The target is the EH domain of the actin cytoskeleton-regulatory complex protein pan1 from Aspergillus clavatus.

Target sequence: DQAKFEQLFKSAVGDSQTIDGGKAKELLLRSRLPGSELSKIWILSDTTKSGQLFFPEFALAMYLCNLRITGRELPPSLPEKIKNEVSSM

Starting antibody Fv, numbered sequentially along each chain: VH: QVQLQQSGAELMKPGASVKISCKATGYTFTFSVMEWVKQRPGHGLEWIGEIQVLLDVTHYNEKFKGKATFTADKSSNTAYMQLSSLTSEDSAVYYCARTFLLLGTLIDYWGQGTSVTVSS VL: DIKMTQSPSSMYASLGERVTITCKASQDNDYPVNWFQQKPGKSPKTLIYRTDNLEDGVPSRFSGSGSGQDYSLTISSLEYEDMGIYYCLQGYKNTLTFGSGTKLEIK

Computed backbone of the complex, before any changes:
């Protein structure tokens, strides 16, 4: 399960360790969520504020997308501990 | 492989509390949502609620608010459900079940079940 | 909360028969639906995830379909080992709701 997700990320970034905002947006658009929700997901998941997503931040973005896809609500903000853990990965 | 190992059967007295554990292996526990499900003999499956481990967010079926409490221990990859003020209506098999949000599934793996019997 | 109206509640079918079990969601929310099989004395087993995806190790005679409010699980050719109780599940507004179950027996 996680290994399949890691392969998806690696295929999207190649030898880079990040995925830029345009490419990440393209992948997240495959969720068919409204753009307003995708923007909120991006803001929540870009914990480093770099405009690019490392693998942990991309995993977080997919997690948040899948919260919505499975009928759950996005949090208004992430717990501070989680922001620190994801950004230091 | 993914495995959810639940604690053993419990024989309890009315009014007591019981805590059921669910130890997860074979995946990254943090990215899971642990669901809890009740099944009384001769009845269907009834969702009790969930804990979103990453966000430390819980949601409860309204019927079980005040009855069930969920926690998770990331260091031991174990989720817990406590049932309070037990009555005969709480006699059932209880399952933990995983929702793994990186893949966008609803429940995909189930624990073996924990039988709770509340004596009269 | 949504309600998942599962039908039929029980049925008999013959070996080799095509079997269809349905779930109707009380709201048109188009969220994914999972299907589970439970045999006596066993934990439920996931058959279909995200409405129409077959879980690894599940025979190809099983399929899922649906959208909006109407979802179905189909067994293309019933085998003896398919006896059991089937449940659907959908999540909406932070709650998960199971259908009431369909008991499938072979006549």
């Amino acid at each position: 399960d996680q290994a399949k997700f890691e392969q998806l990320f690696k295929s999207a970034v190649g030898d880079s360790q990040t995925i830029d905002g345009g490419k990440a947006k393209e992948l997240l658009l495959r969720s068919r969520l409204p753009g307003s929700e995708l923007s909120k997901i991006w803001i929540l998941s870009d914990t480093t504020k770099s405009g690019q997503l490392f693998f942990p931040e991309f995993a977080l973005a997919m997690y948040l997308c899948n919260l919505r896809i499975t009928g759950r609500e996005l949090p208004p903000s992430l717990p501070e501990k989680i922001k620190n853990e994801v950004s230091s990965m | 492989q993914v495995q959810l190992q639940q604690s053993g059967a419990e024989l309890m007295k009315p009014g007591a509390s019981v805590k059921i554990s669910c130890k997860a292996t074979g995946y990254t526990f943090t990215f899971s949502v642990m669901e809890w499900v009740k099944q009384r003999p001769g009845h269907g499956l009834e969702w009790i609620g969930e804990i979103q481990v990453l966000l430390d967010v819980t949601h409860y079926n309204e019927k079980f608010k005040g009855k069930a409490t969920f926690t998770a221990d990331k260091s031991s990859n174990t989720a817990y459900m406590q049932l309070s003020s037990l009555t005969s209506e709480d006699s059932a098999v209880y399952y933990c079940a995983r929702t793994f949000l990186l893949l966008g599934t609803l429940i995909d793996y189930w624990g073996q079940g924990t039988s709770v019997t509340v004596s009269s | 909360d949504i309600k998942m109206t599962q039908s039929p509640s029980s049925m008999y079918a013959s070996l080799g028969e095509r079997v269809t079990i349905t779930c109707k969601a009380s709201q048109d929310n188009d969220y994914p639906v999972n299907w589970f099989q439970q045999k006596p004395g066993k934990s439920p087993k996931t058959l279909i995830y995200r409405t129409d995806n077959l879980e690894d190790g599940v025979p190809s005679r099983f399929s899922g379909s649906g959208s909006g409010q109407d979802y179905s699980l189909t067994i293309s050719s019933l085998e003896y080992e398919d006896m059991g109780i089937y449940y659907c599940l959908q999540g909406y507004k932070n709650t998960l709701t199971f259908g009431s179950g369909t008991k499938l027996e072979i006549k």

Every structure and outcome here is a computed prediction, not an experimental measurement.

Round 1 changes heavy-chain Leu106 to Tyr and light-chain Asn94 to Glu. The leucine rests on target Thr70, and the asparagine hydrogen-bonds to target Gly71 and Glu73. The result is a poorer predicted binder than the start, which remains the current lead. The tyrosine still reaches Thr70, but the glutamate loses the bonds to Glu73 and sets a negative charge beside it, so repulsion is a likely cause.

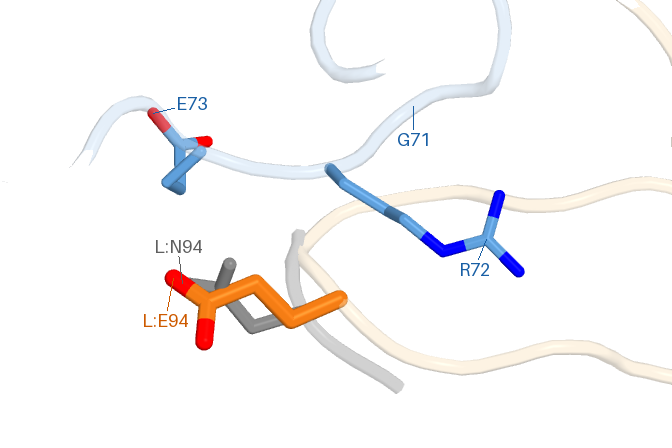
Light-chain Asn94 to Glu near target Gly71, Arg72 and Glu73, with the old side chain gray, the new one orange and target residues blue. Dashes in these pictures mark polar contacts in a single prediction; the text follows the consensus of the predictions, so the two can differ.

Round 2 tries heavy-chain Thr99 to Ser and light-chain Leu96 to Val, where both old residues graze target Arg72. Predicted binding is about the same, and the current lead stays. The serine still grazes Arg72 while the valine falls out of steady contact, suggesting that the trimmed atoms contribute little.

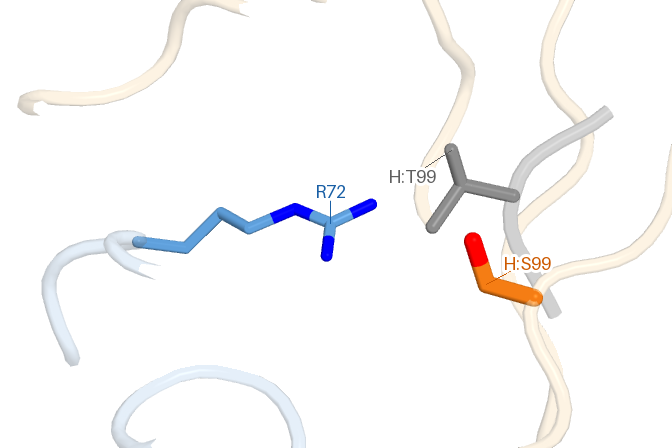
Heavy-chain Thr99 to Ser beside target Arg72.

In round 3, heavy-chain Glu50 to Thr accompanies heavy-chain Leu102 to Ala. The glutamate forms a salt bridge with target Arg72, and the leucine lies against target Phe5 and Ala59. This makes a poorer predicted binder. Threonine offers Arg72 only a hydrogen bond, and alanine keeps only Phe5. The lost charge pairing and the reduced hydrophobic cover could both matter.

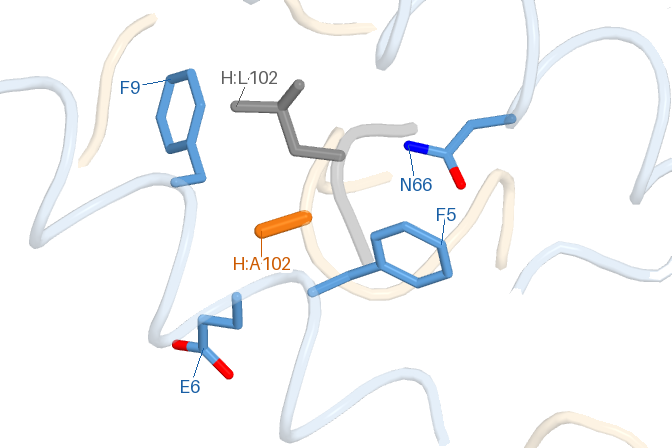
Heavy-chain Leu102 to Ala near target Phe5, with the old binder overlaid on the new pose.

Round 4 brings heavy-chain Leu101 to Tyr and Ile107 to Leu, both in CDR-H3. Leu101 contacts target Tyr63, Asn66 and Leu67, while Ile107 has no steady partner. A better predicted binder emerges and becomes the current lead. The tyrosine settles against target Phe5, Ala59, Met62 and Tyr63. Its ring plausibly suits this hydrophobic patch, though neither replacement is tested alone.

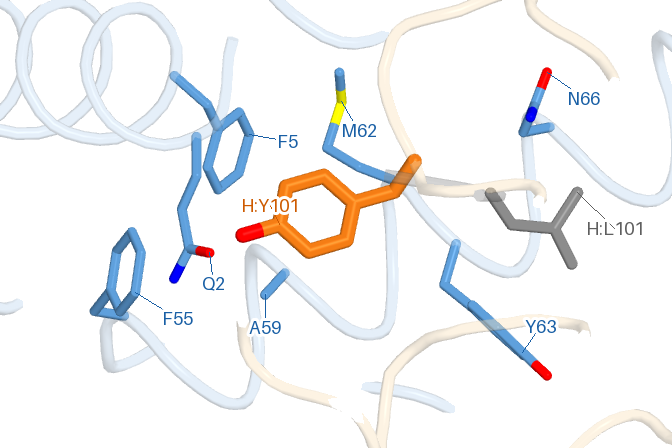
Heavy-chain Leu101 to Tyr among target Phe5, Ala59, Met62 and Tyr63.

Round 5 pairs heavy-chain Leu103 to Trp with light-chain Leu96 to Gly. Leu103 now touches target Arg30, Ser31, Met62 and Ile69, and Leu96 brushes target Thr70 and Arg72. The pair gives a poorer predicted binder. Tryptophan retains only Arg30 and Met62, and glycine makes no steady contact. The ring may be too bulky, or glycine may loosen its loop.

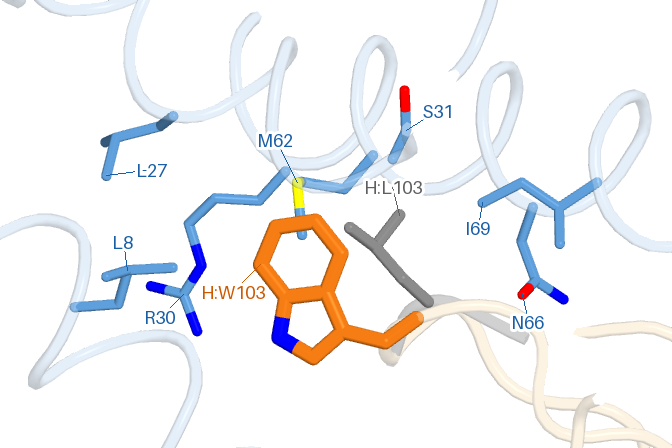
Heavy-chain Leu103 to Trp near target Arg30 and Met62.

Round 6 makes heavy-chain Glu35 to Arg and Thr105 to Val. Glu35 is salt-bridged to target Arg72, and Thr105 has a backbone hydrogen bond with target Asn66. The design is a far poorer predicted binder. Arginine now faces arginine, and the valine hardly reaches Asn66. Turning attraction into repulsion is probably the larger problem.

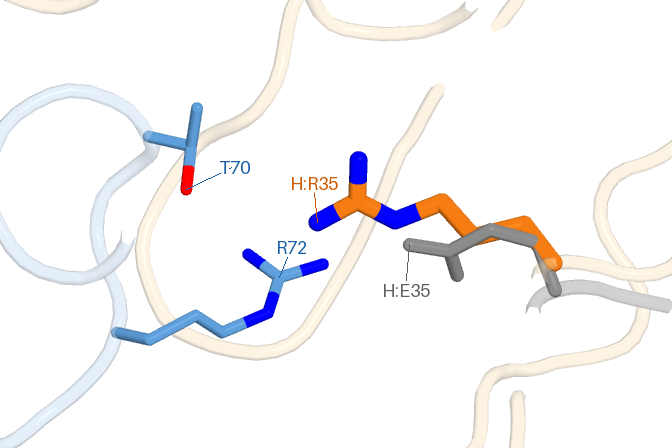
Heavy-chain Glu35 to Arg beside target Thr70 and Arg72.

Round 7 tests heavy-chain Asp108 to Tyr and light-chain Asp30 to Ser. Asp108 lies close to target Asp1, while Asp30 has no steady contact. This is a better predicted binder, and both replacements are carried forward. Neither new residue steadily touches the target, but the pose shifts, bringing heavy-chain Val33 against target Arg72. Relief of the repulsion at Asp1 may explain the gain.

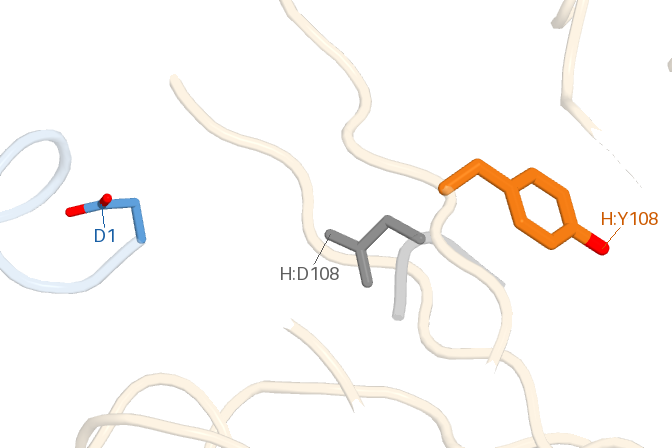
Heavy-chain Asp108 to Tyr with target Asp1.

Round 8 combines heavy-chain Val53 to Thr and Leu103 to Arg. Val53 skims target Tyr63, and in the shifted pose Leu103 sits against target Leu27, Phe58 and Met62. Out comes a poorer predicted binder. Threonine still skims Tyr63, while the arginine meets target Leu8, Leu27 and Arg30. A positive charge likely fits badly between leucines and another arginine.

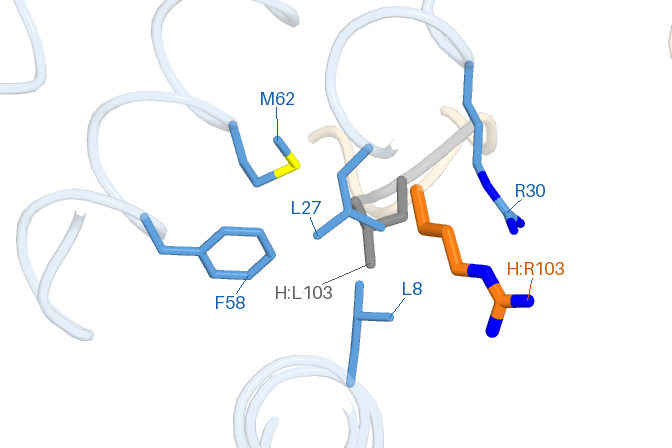
Heavy-chain Leu103 to Arg near target Leu8, Leu27 and Arg30.

Round 9 changes heavy-chain Ser32 to Val, Tyr101 to Met and Gly104 to Glu. The serine and glycine lightly touch target Tyr63 and Arg30, respectively. Tyr101 now hydrogen-bonds to the target's Ser31 backbone and lies among its Met62, Cys65, Asn66 and Ile69. Predicted binding holds level, so nothing is kept. The glutamate gains a salt bridge to target Arg30, perhaps offsetting methionine's loss of the hydrogen bond and Met62 contact.

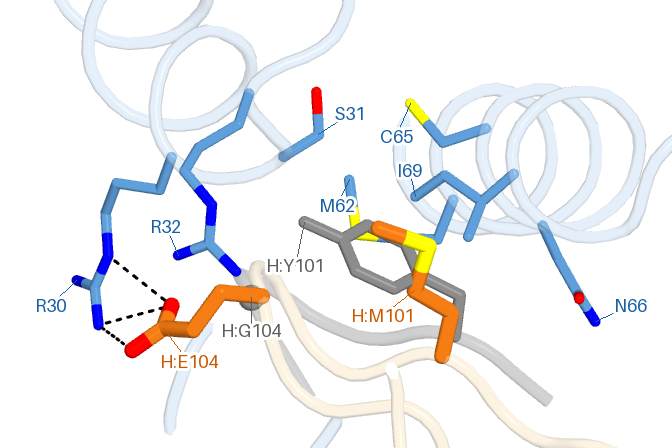
Heavy-chain Tyr101 to Met and Gly104 to Glu near target Arg30, Ser31 and Asn66.

In round 10, the replacements are heavy-chain Ser32 to Leu, Leu54 to Met and Leu103 to Tyr. Ser32 grazes target Tyr63, Leu54 covers target Tyr63, Ile82 and Val86, and Leu103 meets target Leu27, Phe58 and Met62. Together they yield a poorer predicted binder. Although Leu32 gains a backbone hydrogen bond to Tyr63, the methionine leaves Ile82 and Val86, and the new tyrosine leaves Phe58 and Met62. The original leucines probably fit these patches better.

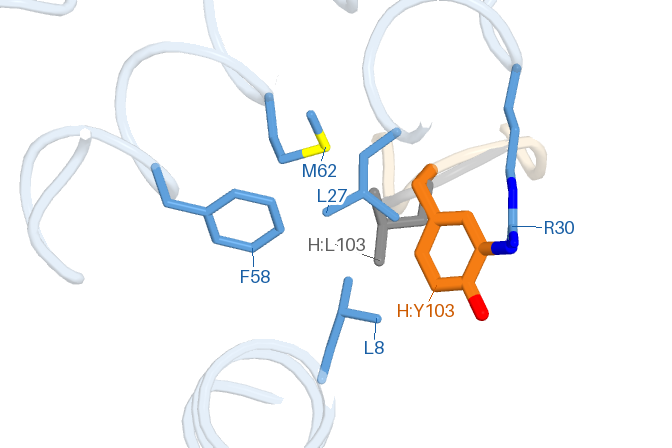
Heavy-chain Leu103 to Tyr near target Leu8, Leu27 and Phe58.

Round 11 tries heavy-chain Tyr101 to Leu and Leu102 to Ile. Tyr101 spans target Ser31 and the helix around target Asn66, while Leu102 contacts target Phe5, Leu8, Phe58 and Met62. The variant is a poorer predicted binder. The new leucine loses Ser31 and Met62, and the isoleucine gives up Phe58 and Met62, so thinner packing may be responsible.

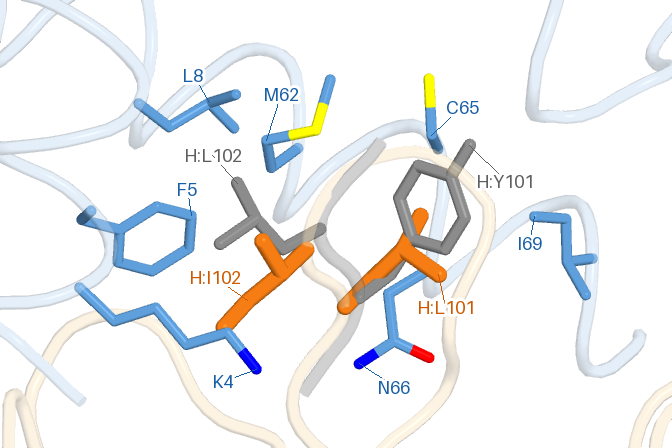
Heavy-chain Tyr101 to Leu and Leu102 to Ile near target Phe5, Met62 and Asn66.

Round 12 couples heavy-chain Tyr101 to Ser with light-chain Gly91 to His. The tyrosine has those same broad contacts, and the glycine brushes target Thr70 and Gly71. The predicted binder is neither better nor poorer, and the current lead stands. Serine keeps only target Asn66, while histidine leans on Thr70. That might compensate, but the contacts do not fully explain the tie.

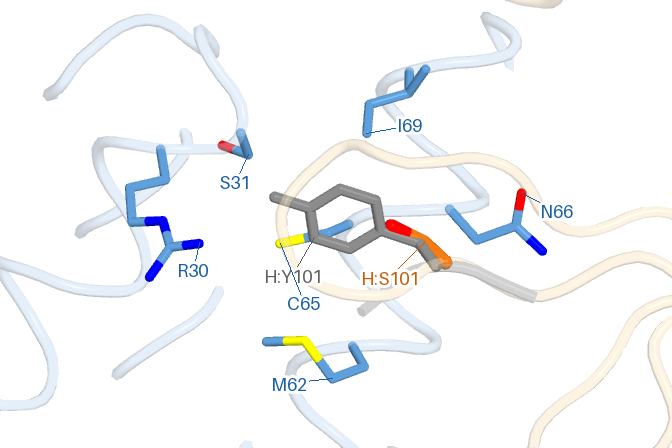
Heavy-chain Tyr101 to Ser near target Ser31, Met62 and Asn66.

Round 13 makes heavy-chain Ser32 to Ala and Val33 to Gly. The serine skims target Tyr63, and the valine rests on target Arg72. Predicted binding hardly moves, and neither is adopted. Both new residues only graze Tyr63, which gains a hydrogen bond from heavy-chain Gln52. The valine's packing appears dispensable.

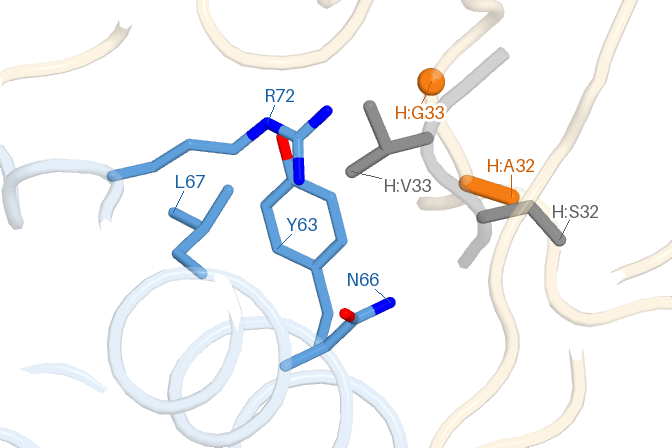
Heavy-chain Ser32 to Ala and Val33 to Gly near target Tyr63 and Arg72.

Round 14 tests heavy-chain Phe100 to Leu and light-chain Asn53 to Gln. Phe100 lies against target Phe5, and Asn53 hydrogen-bonds to target Arg32. A comparable predicted binder results, leaving the current lead in place. Both new residues make only glancing contact, so neither old interaction seems essential.

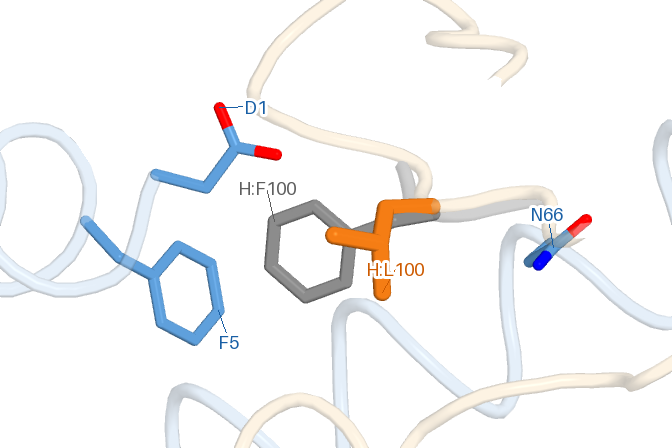
Heavy-chain Phe100 to Leu near target Asp1, Phe5 and Asn66.

Round 15 brings heavy-chain Thr30 to Arg, Leu102 to Ile and Gly104 to Asp. Thr30 brushes target Tyr63 and Met89, Leu102 contacts target Phe5, Leu8, Phe58 and Met62, and Gly104 grazes target Arg30. The combination is a better predicted binder and becomes the current lead. The new arginine forms a salt bridge with target Glu85, the aspartate rests against target Arg30, and isoleucine keeps only Phe5. Complementary charges plausibly outweigh the lost packing, though no replacement is isolated.

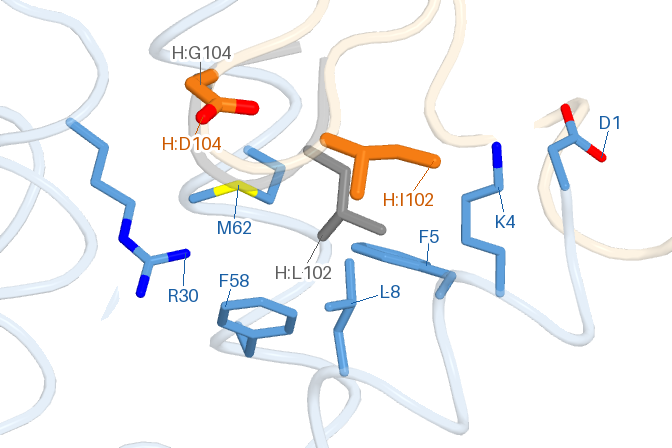
Heavy-chain Leu102 to Ile and Gly104 to Asp near target Phe5 and Arg30.

Round 16 changes heavy-chain Arg30 to Ser and Leu55 to Phe, plus light-chain Pro32 to Ser. The arginine pairs with target Glu85, the leucine touches target Tyr63, Pro75 and Ile82, and the proline meets target Thr70 and Gly71. This gives a poorer predicted binder. Phenylalanine additionally reaches target Leu64 and Leu78, but both serines make only faint contact. Losing the salt bridge and proline packing likely costs more than the ring adds.

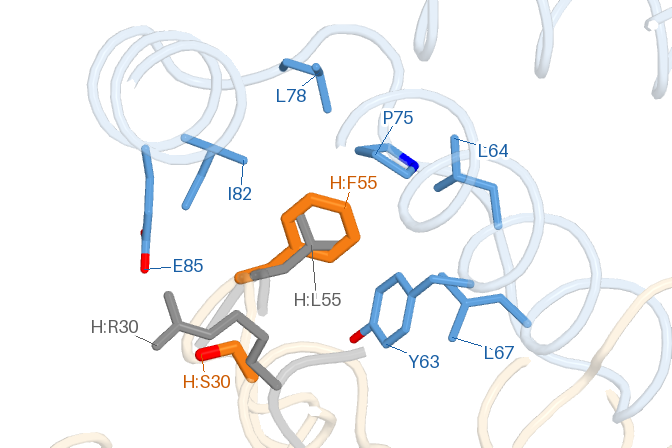
Heavy-chain Leu55 to Phe and Arg30 to Ser near target Tyr63, Ile82 and Glu85.

Round 17 combines heavy-chain Arg30 to Ser, Thr99 to Leu and Phe100 to Trp. The arginine bridges to target Glu85, Thr99 hydrogen-bonds to target Asn66, and Phe100 touches target Asp1 and Phe5. The outcome is a poorer predicted binder. Tryptophan keeps the same partners, but the salt bridge and the side-chain bond to Asn66 disappear. Either polar loss could be the reason.

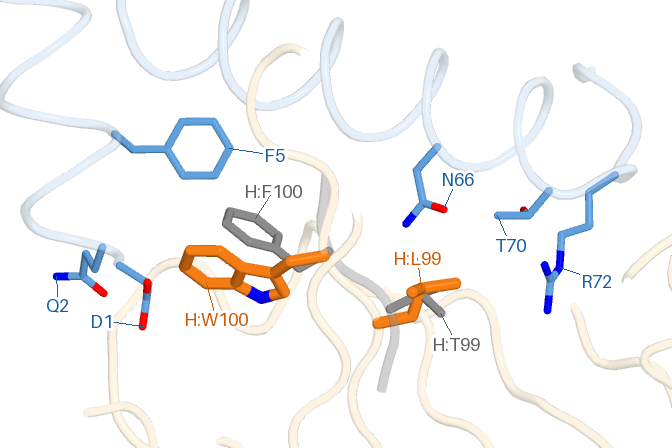
Heavy-chain Thr99 to Leu and Phe100 to Trp near target Asp1, Phe5 and Asn66.

Round 18 pairs heavy-chain Ser32 to Leu with light-chain Tyr31 to Asn. The serine grazes target Tyr63, and Tyr31 covers target Gly71. They produce a poorer predicted binder. Both new residues only skim those partners, and neighboring light-chain Pro32 loses its hold on target Thr70 and Gly71. The aromatic ring may help seat this loop.

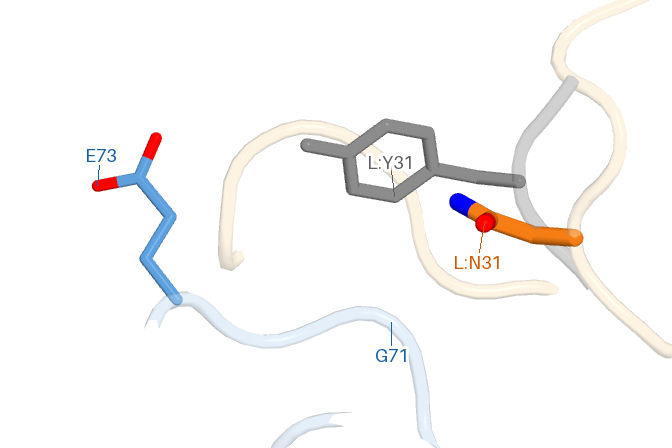
Light-chain Tyr31 to Asn near target Gly71 and Glu73.

The best design overall comes from round 15 and is a far better predicted binder than the start. It carries heavy-chain Thr30 to Arg, Leu101 to Tyr, Leu102 to Ile, Gly104 to Asp, Ile107 to Leu and Asp108 to Tyr, along with light-chain Asp30 to Ser.

Final sequence: VH: QVQLQQSGAELMKPGASVKISCKATGYTFRFSVMEWVKQRPGHGLEWIGEIQVLLDVTHYNEKFKGKATFTADKSSNTAYMQLSSLTSEDSAVYYCARTFYILDTLLYYWGQGTSVTVSS VL: DIKMTQSPSSMYASLGERVTITCKASQDNSYPVNWFQQKPGKSPKTLIYRTDNLEDGVPSRFSGSGSGQDYSLTISSLEYEDMGIYYCLQGYKNTLTFGSGTKLEIK

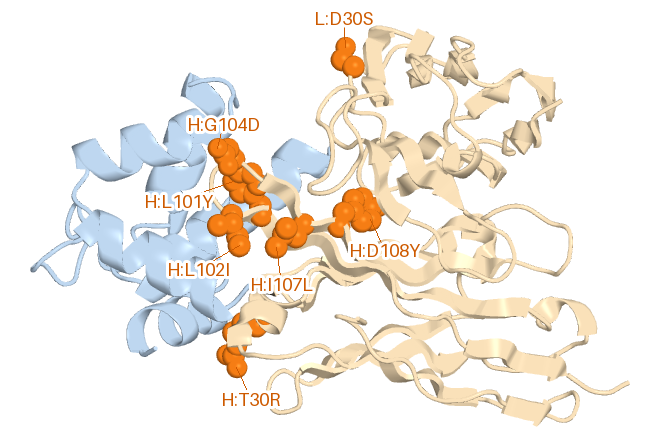
The final complex, with the target pale blue, the binder pale orange and side chains that differ from the start as orange spheres.

Because the replacements came in groups, lessons about single positions remain inferences. The predictions favor a hydrophobic center on the heavy chain: Phe31, Leu54 and Leu55 around target Tyr63, an aliphatic residue at 102 against target Phe5, and leucine at 103 against target Leu27 and Phe58. Tyrosine at heavy-chain 101 supplies broad packing and a hydrogen bond, although designs with methionine or serine there hold level. On the light chain, the predictions favor Tyr31 and Pro32 over target Gly71, and a neutral hydrogen-bonding residue at 94.

Around that center, they favor matched polar partners: heavy-chain Glu35 and Glu50 for target Arg72, heavy-chain Arg30 for target Glu85, heavy-chain Thr99 for target Asn66, and possibly an acid at heavy-chain 104 for target Arg30. They disfavor large aromatics or arginine at heavy-chain 103, acids beside target Asp1 or Glu73, and above all a positive charge facing target Arg72.